The starting design was an antibody Fv modelled against the bacterial ribonuclease VapC. Its CDR-H3 loop lay against an acidic stretch of a target helix, while CDR-H2 and the light chain held separate patches of the surface.

Target sequence: MAVLLDTNVVSELLRPSPNPTVERWVAGHEAADLCFSAVGEAELRYGVALLPAGRRRDALAGAVEAILREDFEDRLLPFDSRAAREYANIAASRRIAGRPVAPGNCQIAAIARSRGLTVATRNVRDFADMEIELVDPWAKP

Starting design: VH: QVQLVQSGAEVKKPGASVKVSCKASGYTLTVAQIHWVRQAPGQGLEWMGYINPRNGETKYNEKFKGKATMTSDTSASTAYMELSSLRSDDTAVYYCARTIILNYAFPYWGQGTTVTVSS VL: DIVMTQSPSTLSASVGDRVTITCKASQSISNKLAWYQQKPGKAPKLLISDAKTLESGVPSRFSGSGSGTEFTLTISSLQPDDFATYFCQQYYDLPWTFGQGTKLEIK

A model of the two together, with the target as the first chain:
């Protein structure tokens, strides 16, 4: 089953010593079943741009370029018209319920819902009540 | 463009040591693990182990524990493998190879370093 | 250690032939299997990962199939550039292990 990775999952994998539970969860999947989004790409690239010049920035920039180009090139999903329709429904429903959602999370959820994907995230509460399947890679099986 | 360029061929006597280098270019060394694979003359491929340059972690194939020592130097963009107490059956081509972050197959290989051990 | 056994050890074929090389694992390795091509004096070249996924730049005449313990590499119409030695490799459990190789020779 294909899974859309939230930015915090990919960020964990790019740390010097990633959480072993997250690494094992990723290793349990076929690489072709792991997707990322252009929204997540924007968040990663923005995080690199905010770092001061130095070895840490260079290392993270290199890791971001590598995972995007080598692991996700053909599985980096756009926010397209189908996702936009899902976005409208999710955002409106949450606003009517008095629980507005941050645009970035809503965009990721919309991409996932438009394609029937599960979202992998540390922050499952941020995606609650959006009619999408959720998985927390940090949670023990 | 990702490249792994290894040090040149070595001829050694039994009992000596050799340190093979693997210089990375076109990417930041800390991106992924560097693996070492040997190929004895006319033989298949044997996985020897890896180093993760991000944290210094190593894993060795049990067959090569005590024989091989893997290190890296991020400032030189170079991984190293040292072979100690060389014997004639250590004669082989030694490759460095790199994974990608989500897939442990090897899309990138160095050109190989021939180590010849002869008395 | 997971033992990877290839067959045949040597295969003679002509340009245009369809050839199949098999690789058997001593235990299930899921889809964590790669295929490499190696020419004399050169490093191995990755052709296929995760049993079936063709690497960028690899001709479509190459294909992989299988899961669990049995895997195949197929070349649908052999070209002169394809005469080489082929290796499978598992990356399911440490230590990573390779098959003994299949030498594909011109008939």
């Amino acid at each position: 089953m294909a899974v859309l990775l939230d930015t915090n999952v990919v960020s964990e994998l790019l740390r010097p010593s990633p959480n072993p539970t997250v690494e094992r969860w990723v290793a349990g999947h076929e690489a072709a079943d792991l997707c990322f989004s252009a929204v997540g790409e924007a968040e990663l690239r923005y995080g690199v741009a905010l770092l001061p010049a130095g070895r840490r920035r260079d290392a993270l920039a290199g890791a971001v370029e590598a995972i995007l180009r080598e692991d996700f090139e053909d599985r980096l999903l756009p926010f397209d018209s189908r996702a936009a329709r899902e976005y409208a429904n999710i955002a409106a429903s949450r606003r009517i319920a008095g629980r507005p959602v941050a645009p970035g999370n809503c965009q990721i959820a919309a991409i996932a819902r438009s394609r029937g994907l599960t979202v992998a995230t540390r922050n499952v509460r941020d995606f609650a009540d959006m009619e999408i399947e959720l998985v927390d890679p940090w949670a023990k099986p | 463009q990702v490249q792994l360029v290894q040090s040149g061929a070595e001829v050694k006597k039994p009992g000596a040591s050799v340190k093979v280098s693997c210089k990375a270019s076109g990417y930041t060394l800390t991106v992924a693990q560097i693996h070492w694979v040997r190929q004895a003359p006319g033989q298949g491929l044997e996985w020897m182990g890896y180093i993760n340059p991000r944290n210094g972690e190593t894993k060795y194939n049990e067959k090569f524990k005590g024989k091989a020592t893997m290190t890296s130097d991020t400032s030189a963009s170079t991984a190293y493998m040292e072979l100690s107490s060389l014997r004639s059956d250590d004669t082989a081509v030694y490759y460095c190879a790199r994974t990608i972050i989500l897939n442990y197959a090897f899309p990138y290989w160095g050109q190989g370093t021939t180590v010849t051990v002869s008395s | 250690d997971i033992v990877m056994t290839q067959s045949p050890s040597t295969l003679s074929a002509s340009v245009g032939d369809r050839v199949t090389i098999t690789c058997k694992a001593s235990q299930s390795i899921s889809n964590k299997l790669a295929w490499y091509q190696q020419k004399p004096g050169k490093a191995p070249k990755l052709l296929i990962s995760d049993a079936k996924t063709l690497e960028s730049g690899v001709p479509s005449r190459f294909s992989g199939s299988g899961s669990g313990t049995e895997f195949t590499l197929t070349i649908s119409s052999l070209q002169p550039d394809d005469f080489a030695t082929y290796f499978c490799q598992q990356y399911y459990d440490l230590p990573w292990t390779f098959g003994q190789g299949t030498k594909l020779e011109i008939k």

Every structure and binding effect described here was predicted by computation, and none was measured. Binder residues carry H: for the heavy chain or L: for the light chain, and target residues have no prefix. Numbering is sequential along each chain.

In CDR-H3, H:R98 formed a salt bridge with E70, which H:Y108 also contacted, and H:I100 rested against E70 and D71. The backbones of H:I101 and H:L102 hydrogen-bonded to D71, with H:I101 touching I67 and H:L102 lying among L34, D71 and F72. H:V31 met A66, while H:R54 and H:N55 bonded to the target backbone between L13 and P16. On the light chain, L:N31 touched E30, and L:K32 and L:D50 bonded to the backbones of H29 and A31, respectively.

Each mutant was made from, and compared with, the working design, meaning the best one up to that point.

## Mutant 1: H:N52L

H:N52L scored far below the starting design. This CDR-H2 asparagine had no steady contact with the target, yet with leucine the binder could not be placed reliably. The contacts did not explain the loss, though the asparagine may have supported the shape of its loop.

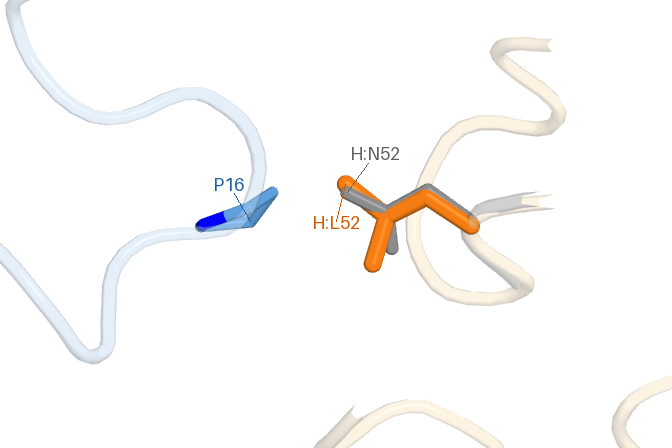
H:N52L overlaid on the earlier pose near P16, with the old side chain gray, the new one orange and target residues blue. Only one of the repeated predictions is pictured each time, with dashes for its possible hydrogen bonds; the text counts only contacts that most of the models share.

## Mutant 2: L:N31S

L:N31S was strongly favored by the calculation and entered the working design. The CDR-L1 asparagine had only rested against E30, whereas serine also hydrogen-bonded to it. In CDR-L2, L:D50 gained contact with E30 and L:K52 formed a salt bridge to it. The shorter side chain probably let the light chain close around the glutamate.

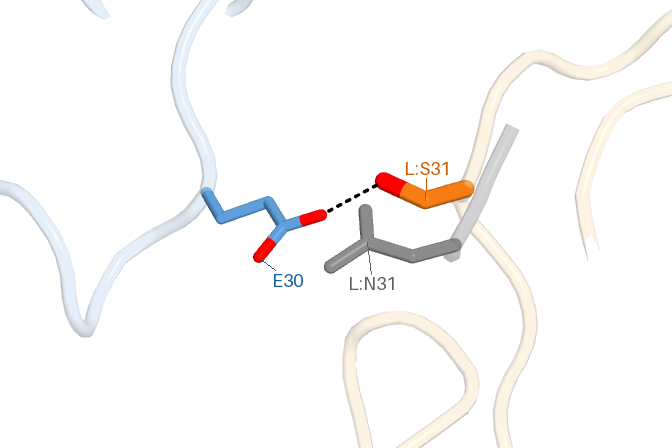
L:N31S beside target residue E30.

## Mutant 3: H:R54K

H:R54K came out far behind in the prediction and was dropped. The CDR-H2 arginine had lain against P16 and hydrogen-bonded to the backbones of L13 and R15. Lysine preserved the positive charge but gave no dependable pose, so charge alone was apparently not enough here.

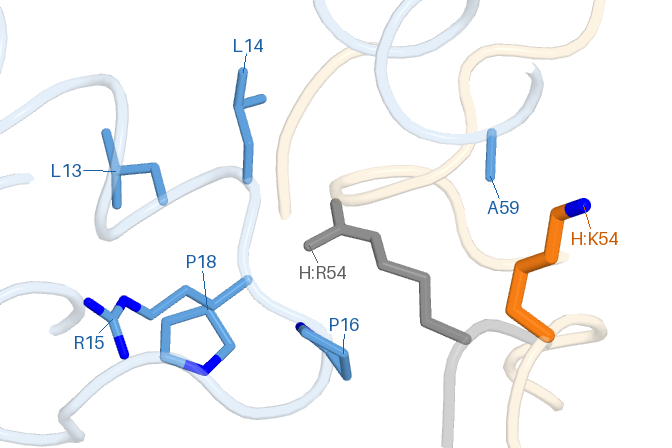
H:R54K overlaid on the earlier pose, with target residues L13 to P16, P18 and A59.

## Mutant 4: H:R54L

H:R54L scored level with the working design, which was kept. Leucine retained the contact with P16 but gave up arginine's backbone hydrogen bonds, and H:N55 lost its bond to S17. Meanwhile H:V31 reached G62 and H:I101 reached L14. The added packing may have offset the lost polar contacts.

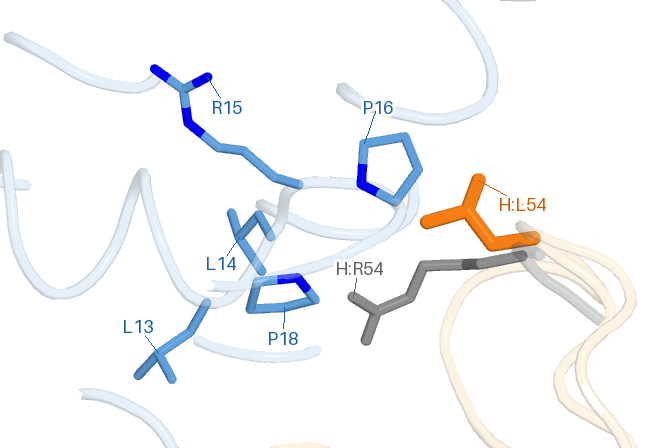
H:R54L beside target residues L13 to P16 and P18.

## Mutant 5: H:N103W

With H:N103W the modelled interface deteriorated sharply, so the asparagine stayed. In the working design this CDR-H3 residue sat against A31, and with tryptophan no trustworthy pose emerged. The large indole ring probably lacked room at that spot.

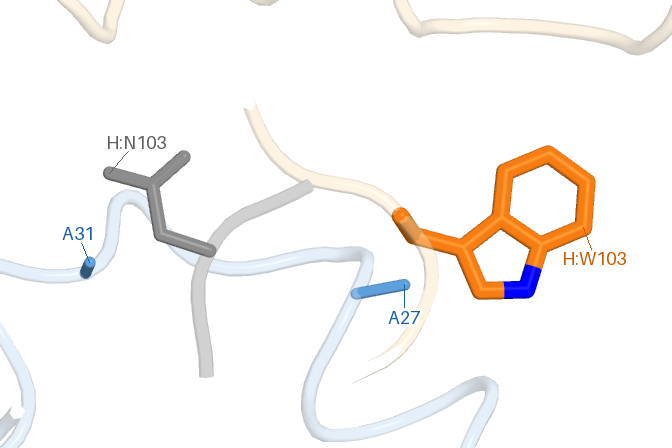
H:N103W overlaid on the earlier pose near target residues A27 and A31.

## Mutant 6: H:N55T

H:N55T underperformed badly in silico and was discarded. The CDR-H2 asparagine had hydrogen-bonded to S17 and the backbone of P16, while threonine only grazed P16. H:R54 also lost its bond to L13 and H:L102 its contact with L34, although H:V31 gained G62. Threonine branches close to the backbone, which may have disturbed how the loop sat.

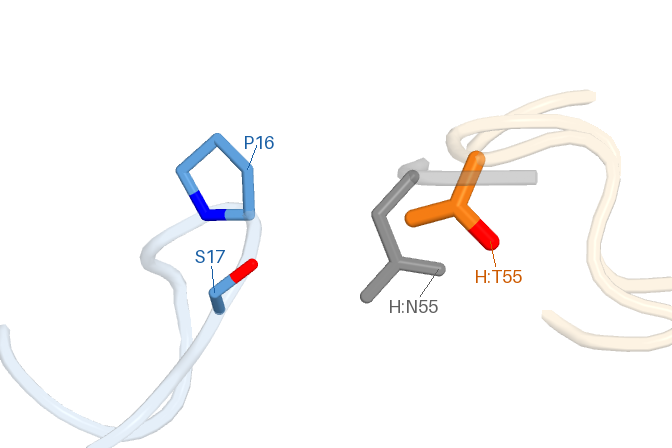
H:N55T beside target residues P16 and S17.

## Mutant 7: L:K32N

The calculation strongly disfavored L:K32N, and the lysine was retained. From CDR-L1 it had hydrogen-bonded to the backbones of A27 and H29, whereas the mutant's placement was uncertain. Lysine can donate to backbone carbonyls from the end of a long, flexible chain, and asparagine probably could not span the distance.

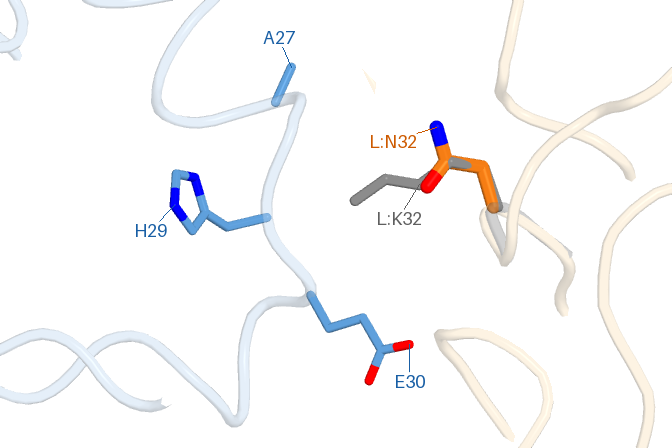
L:K32N overlaid on the earlier pose near target residues A27, H29 and E30.

## Mutant 8: H:I101M

H:I101M scored far below the working design and was set aside. The CDR-H3 isoleucine had touched I67 while its backbone bonded to D71. Methionine instead met L13, P18 and E23 in a shifted pose, and H:V31 picked up A63. These new contacts apparently did not make up for leaving I67 and D71.

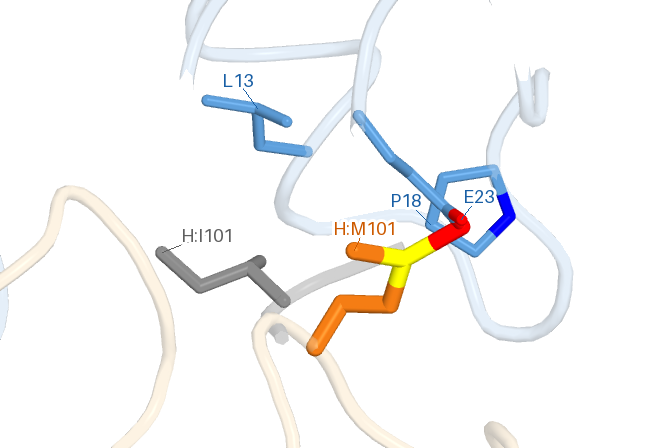
H:I101M near target residues L13, P18 and E23, with the old binder overlaid on the new pose.

## Mutant 9: H:I101Y

H:I101Y came out ahead in the prediction and was carried forward. Tyrosine kept both the contact with I67 and the backbone bond to D71, and it also reached L14. Its ring seems to have covered more hydrophobic surface without giving up the original contacts, as methionine had done.

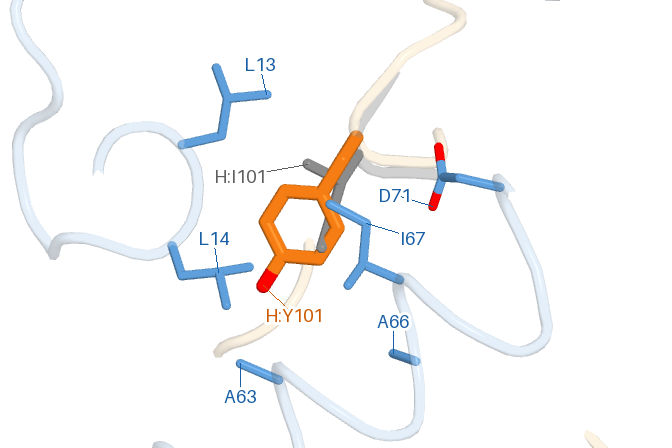
H:I101Y among target residues L13, L14, A63, A66, I67 and D71.

## Mutant 10: H:R98K

H:R98K fell far behind in the prediction and was not adopted. Arginine at the base of CDR-H3 had formed the salt bridge with E70, and with lysine the complex could not be modelled with confidence. The pairing probably depended on the reach and flat, multi-donor shape of the guanidinium group as well as its charge.

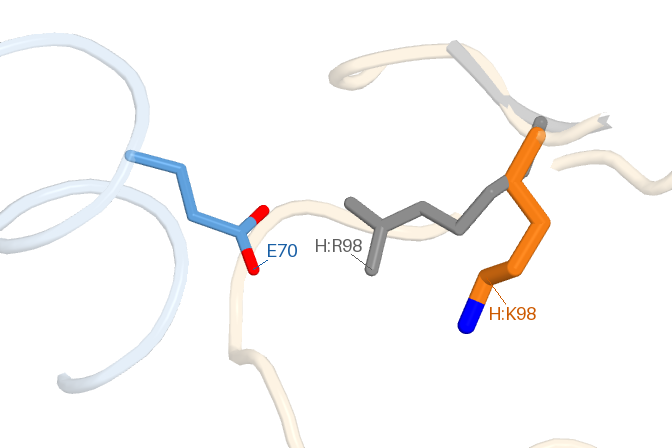
H:R98K overlaid on the earlier pose beside target residue E70.

## Mutant 11: H:I100R

The modelled interface improved with H:I100R, which joined the working design. Arginine lay against E70 and D71 just as isoleucine had, and no new salt bridge appeared, so the contacts alone did not explain the gain. A positive charge in this part of CDR-H3 plausibly suited the acidic surface.

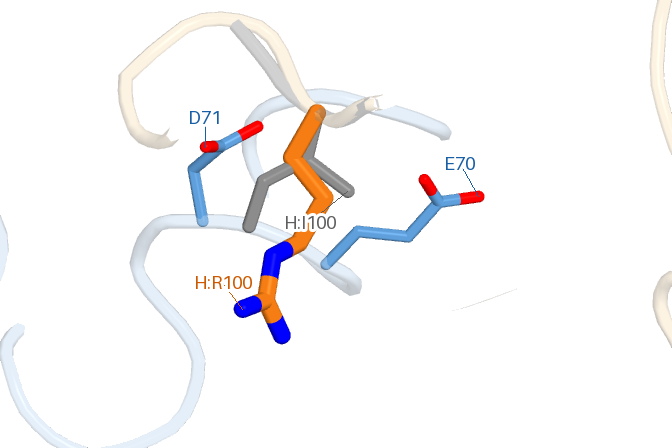
H:I100R beside target residues E70 and D71.

## Mutant 12: H:R100Y

H:R100Y underperformed the new working design in silico, and arginine stayed. Tyrosine touched the same residues, E70 and D71. The loss fitted the idea that a neutral ring could supply the packing but not the electrostatic attraction.

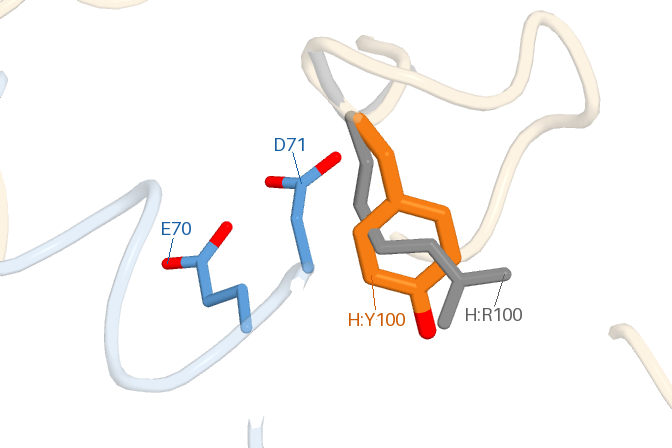
H:R100Y beside target residues E70 and D71.

## Mutant 13: L:S31D

L:S31D was heavily disfavored by the calculation and was dropped. Aspartate still touched E30 and gained a bond to the backbone of A31, but it put a negative charge beside the glutamate to which serine had hydrogen-bonded. That repulsion was the likeliest cause of the loss.

The heavy chain's contacts changed too. H:R100 bonded to the E70 backbone, H:Y101 touched A63 and the H:N103 backbone bonded to D71. However, H:R54 lost its bond to R15, and H:L102 and H:Y108 lost their packing with L34 and E70, respectively.

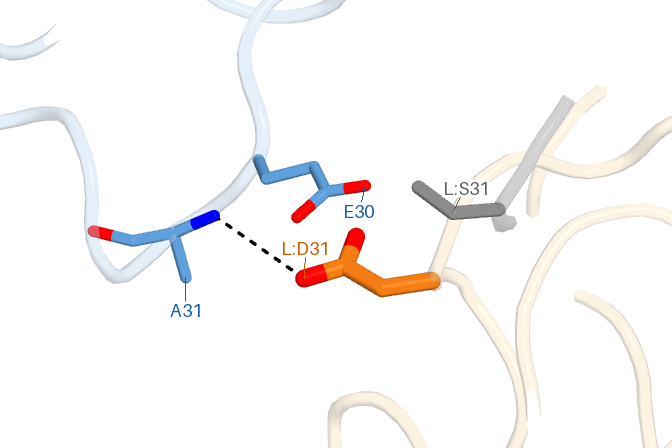
L:S31D beside target residues E30 and A31.

## Mutant 14: H:R100N

H:R100N scored below the working design and was not kept. Where arginine had spanned E70 and D71, asparagine touched only D71. Being shorter and neutral, it probably sacrificed both reach and attraction to the acidic pair.

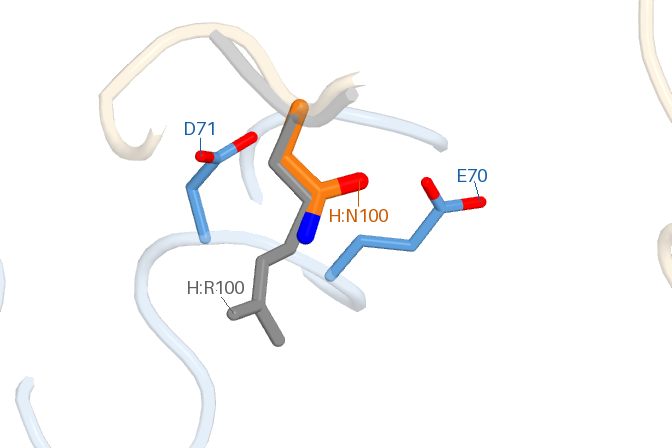
H:R100N beside target residues E70 and D71.

## Mutant 15: H:N55Y

The modelled interface deteriorated with H:N55Y, leaving the working design unchanged. Tyrosine leaned on P16 and S17 in place of asparagine's hydrogen bonds to them, and H:V31 gained contact with A63. A bulky ring seemed to suit this target loop less well than a compact polar group.

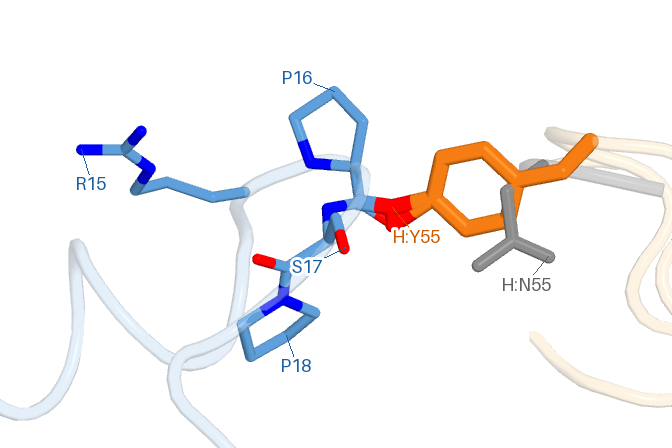
H:N55Y beside target residues R15 to P18.

## Mutant 16: H:R54M

H:R54M came out about even in the prediction, and arginine was retained. Methionine stayed against P16 without the bonds to L13 and R15, while H:V31 reached A63. As with leucine, a nonpolar side chain could apparently stand in for arginine. Lysine may have fared poorly because it brought a charge without arginine's hydrogen-bonding geometry.

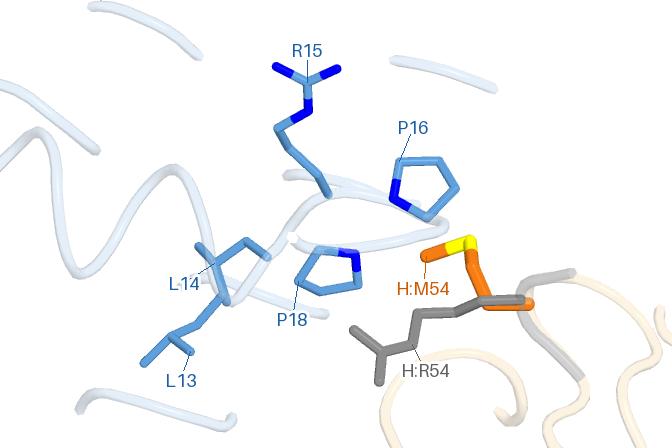
H:R54M beside target residues L13 to P16 and P18.

## Mutant 17: H:N55S

H:N55S was neither favored nor disfavored by the calculation and was not carried forward. Serine only brushed P16 and S17, to which asparagine had hydrogen-bonded. Those bonds therefore seemed dispensable, and the losses with threonine and tyrosine more likely reflected branching or bulk.

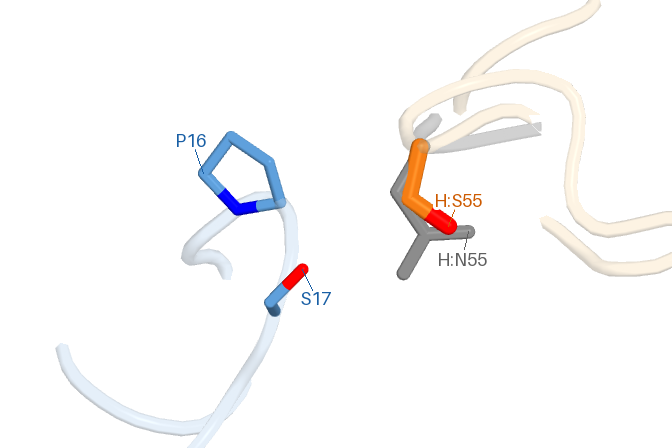
H:N55S beside target residues P16 and S17.

## The overall design and the target's preferences

The best design was mutant 11, carrying L:N31S + H:I101Y + H:I100R. It scored far above the start, and its interface was predicted with confidence.

Final design: VH: QVQLVQSGAEVKKPGASVKVSCKASGYTLTVAQIHWVRQAPGQGLEWMGYINPRNGETKYNEKFKGKATMTSDTSASTAYMELSSLRSDDTAVYYCARTRYLNYAFPYWGQGTTVTVSS VL: DIVMTQSPSTLSASVGDRVTITCKASQSISSKLAWYQQKPGKAPKLLISDAKTLESGVPSRFSGSGSGTEFTLTISSLQPDDFATYFCQQYYDLPWTFGQGTKLEIK

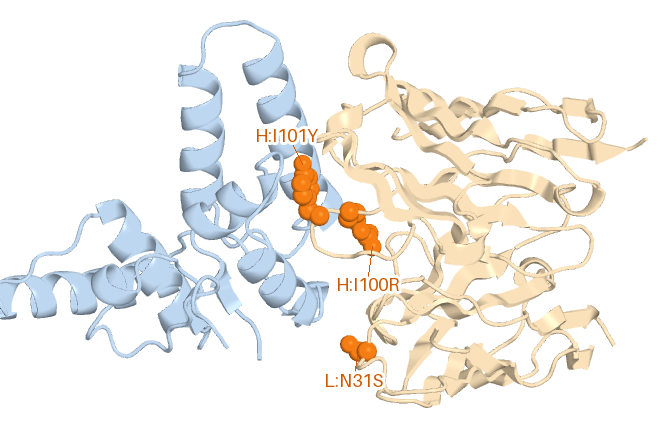
The final complex, with the target pale blue, the binder pale orange and the side chains from L:N31S + H:I101Y + H:I100R as orange spheres.

The predictions favored a binder whose CDR-H3 gripped E70 and D71, with arginine at H:98 for the salt bridge and arginine at H:100 in preference to the neutral residues tried. They favored tyrosine at H:101, which in the final model lay against L13, L14 and I67 while its backbone held D71. H:L102 also held D71 and touched L34 and F72, though it was never varied.

Around E30, the predictions favored a small, neutral hydrogen-bonding residue, serine, at L:31, and a long donor, lysine, at L:32. CDR-H2 allowed more choice: arginine, leucine or methionine against P16 at H:54, and asparagine or serine at H:55.

The calculation disfavored a negative charge at L:31, tryptophan at H:103, threonine or tyrosine at H:55, methionine at H:101 and leucine at H:52. It also disfavored lysine in place of arginine at both H:54 and H:98, where keeping the charge did not preserve the predicted interface.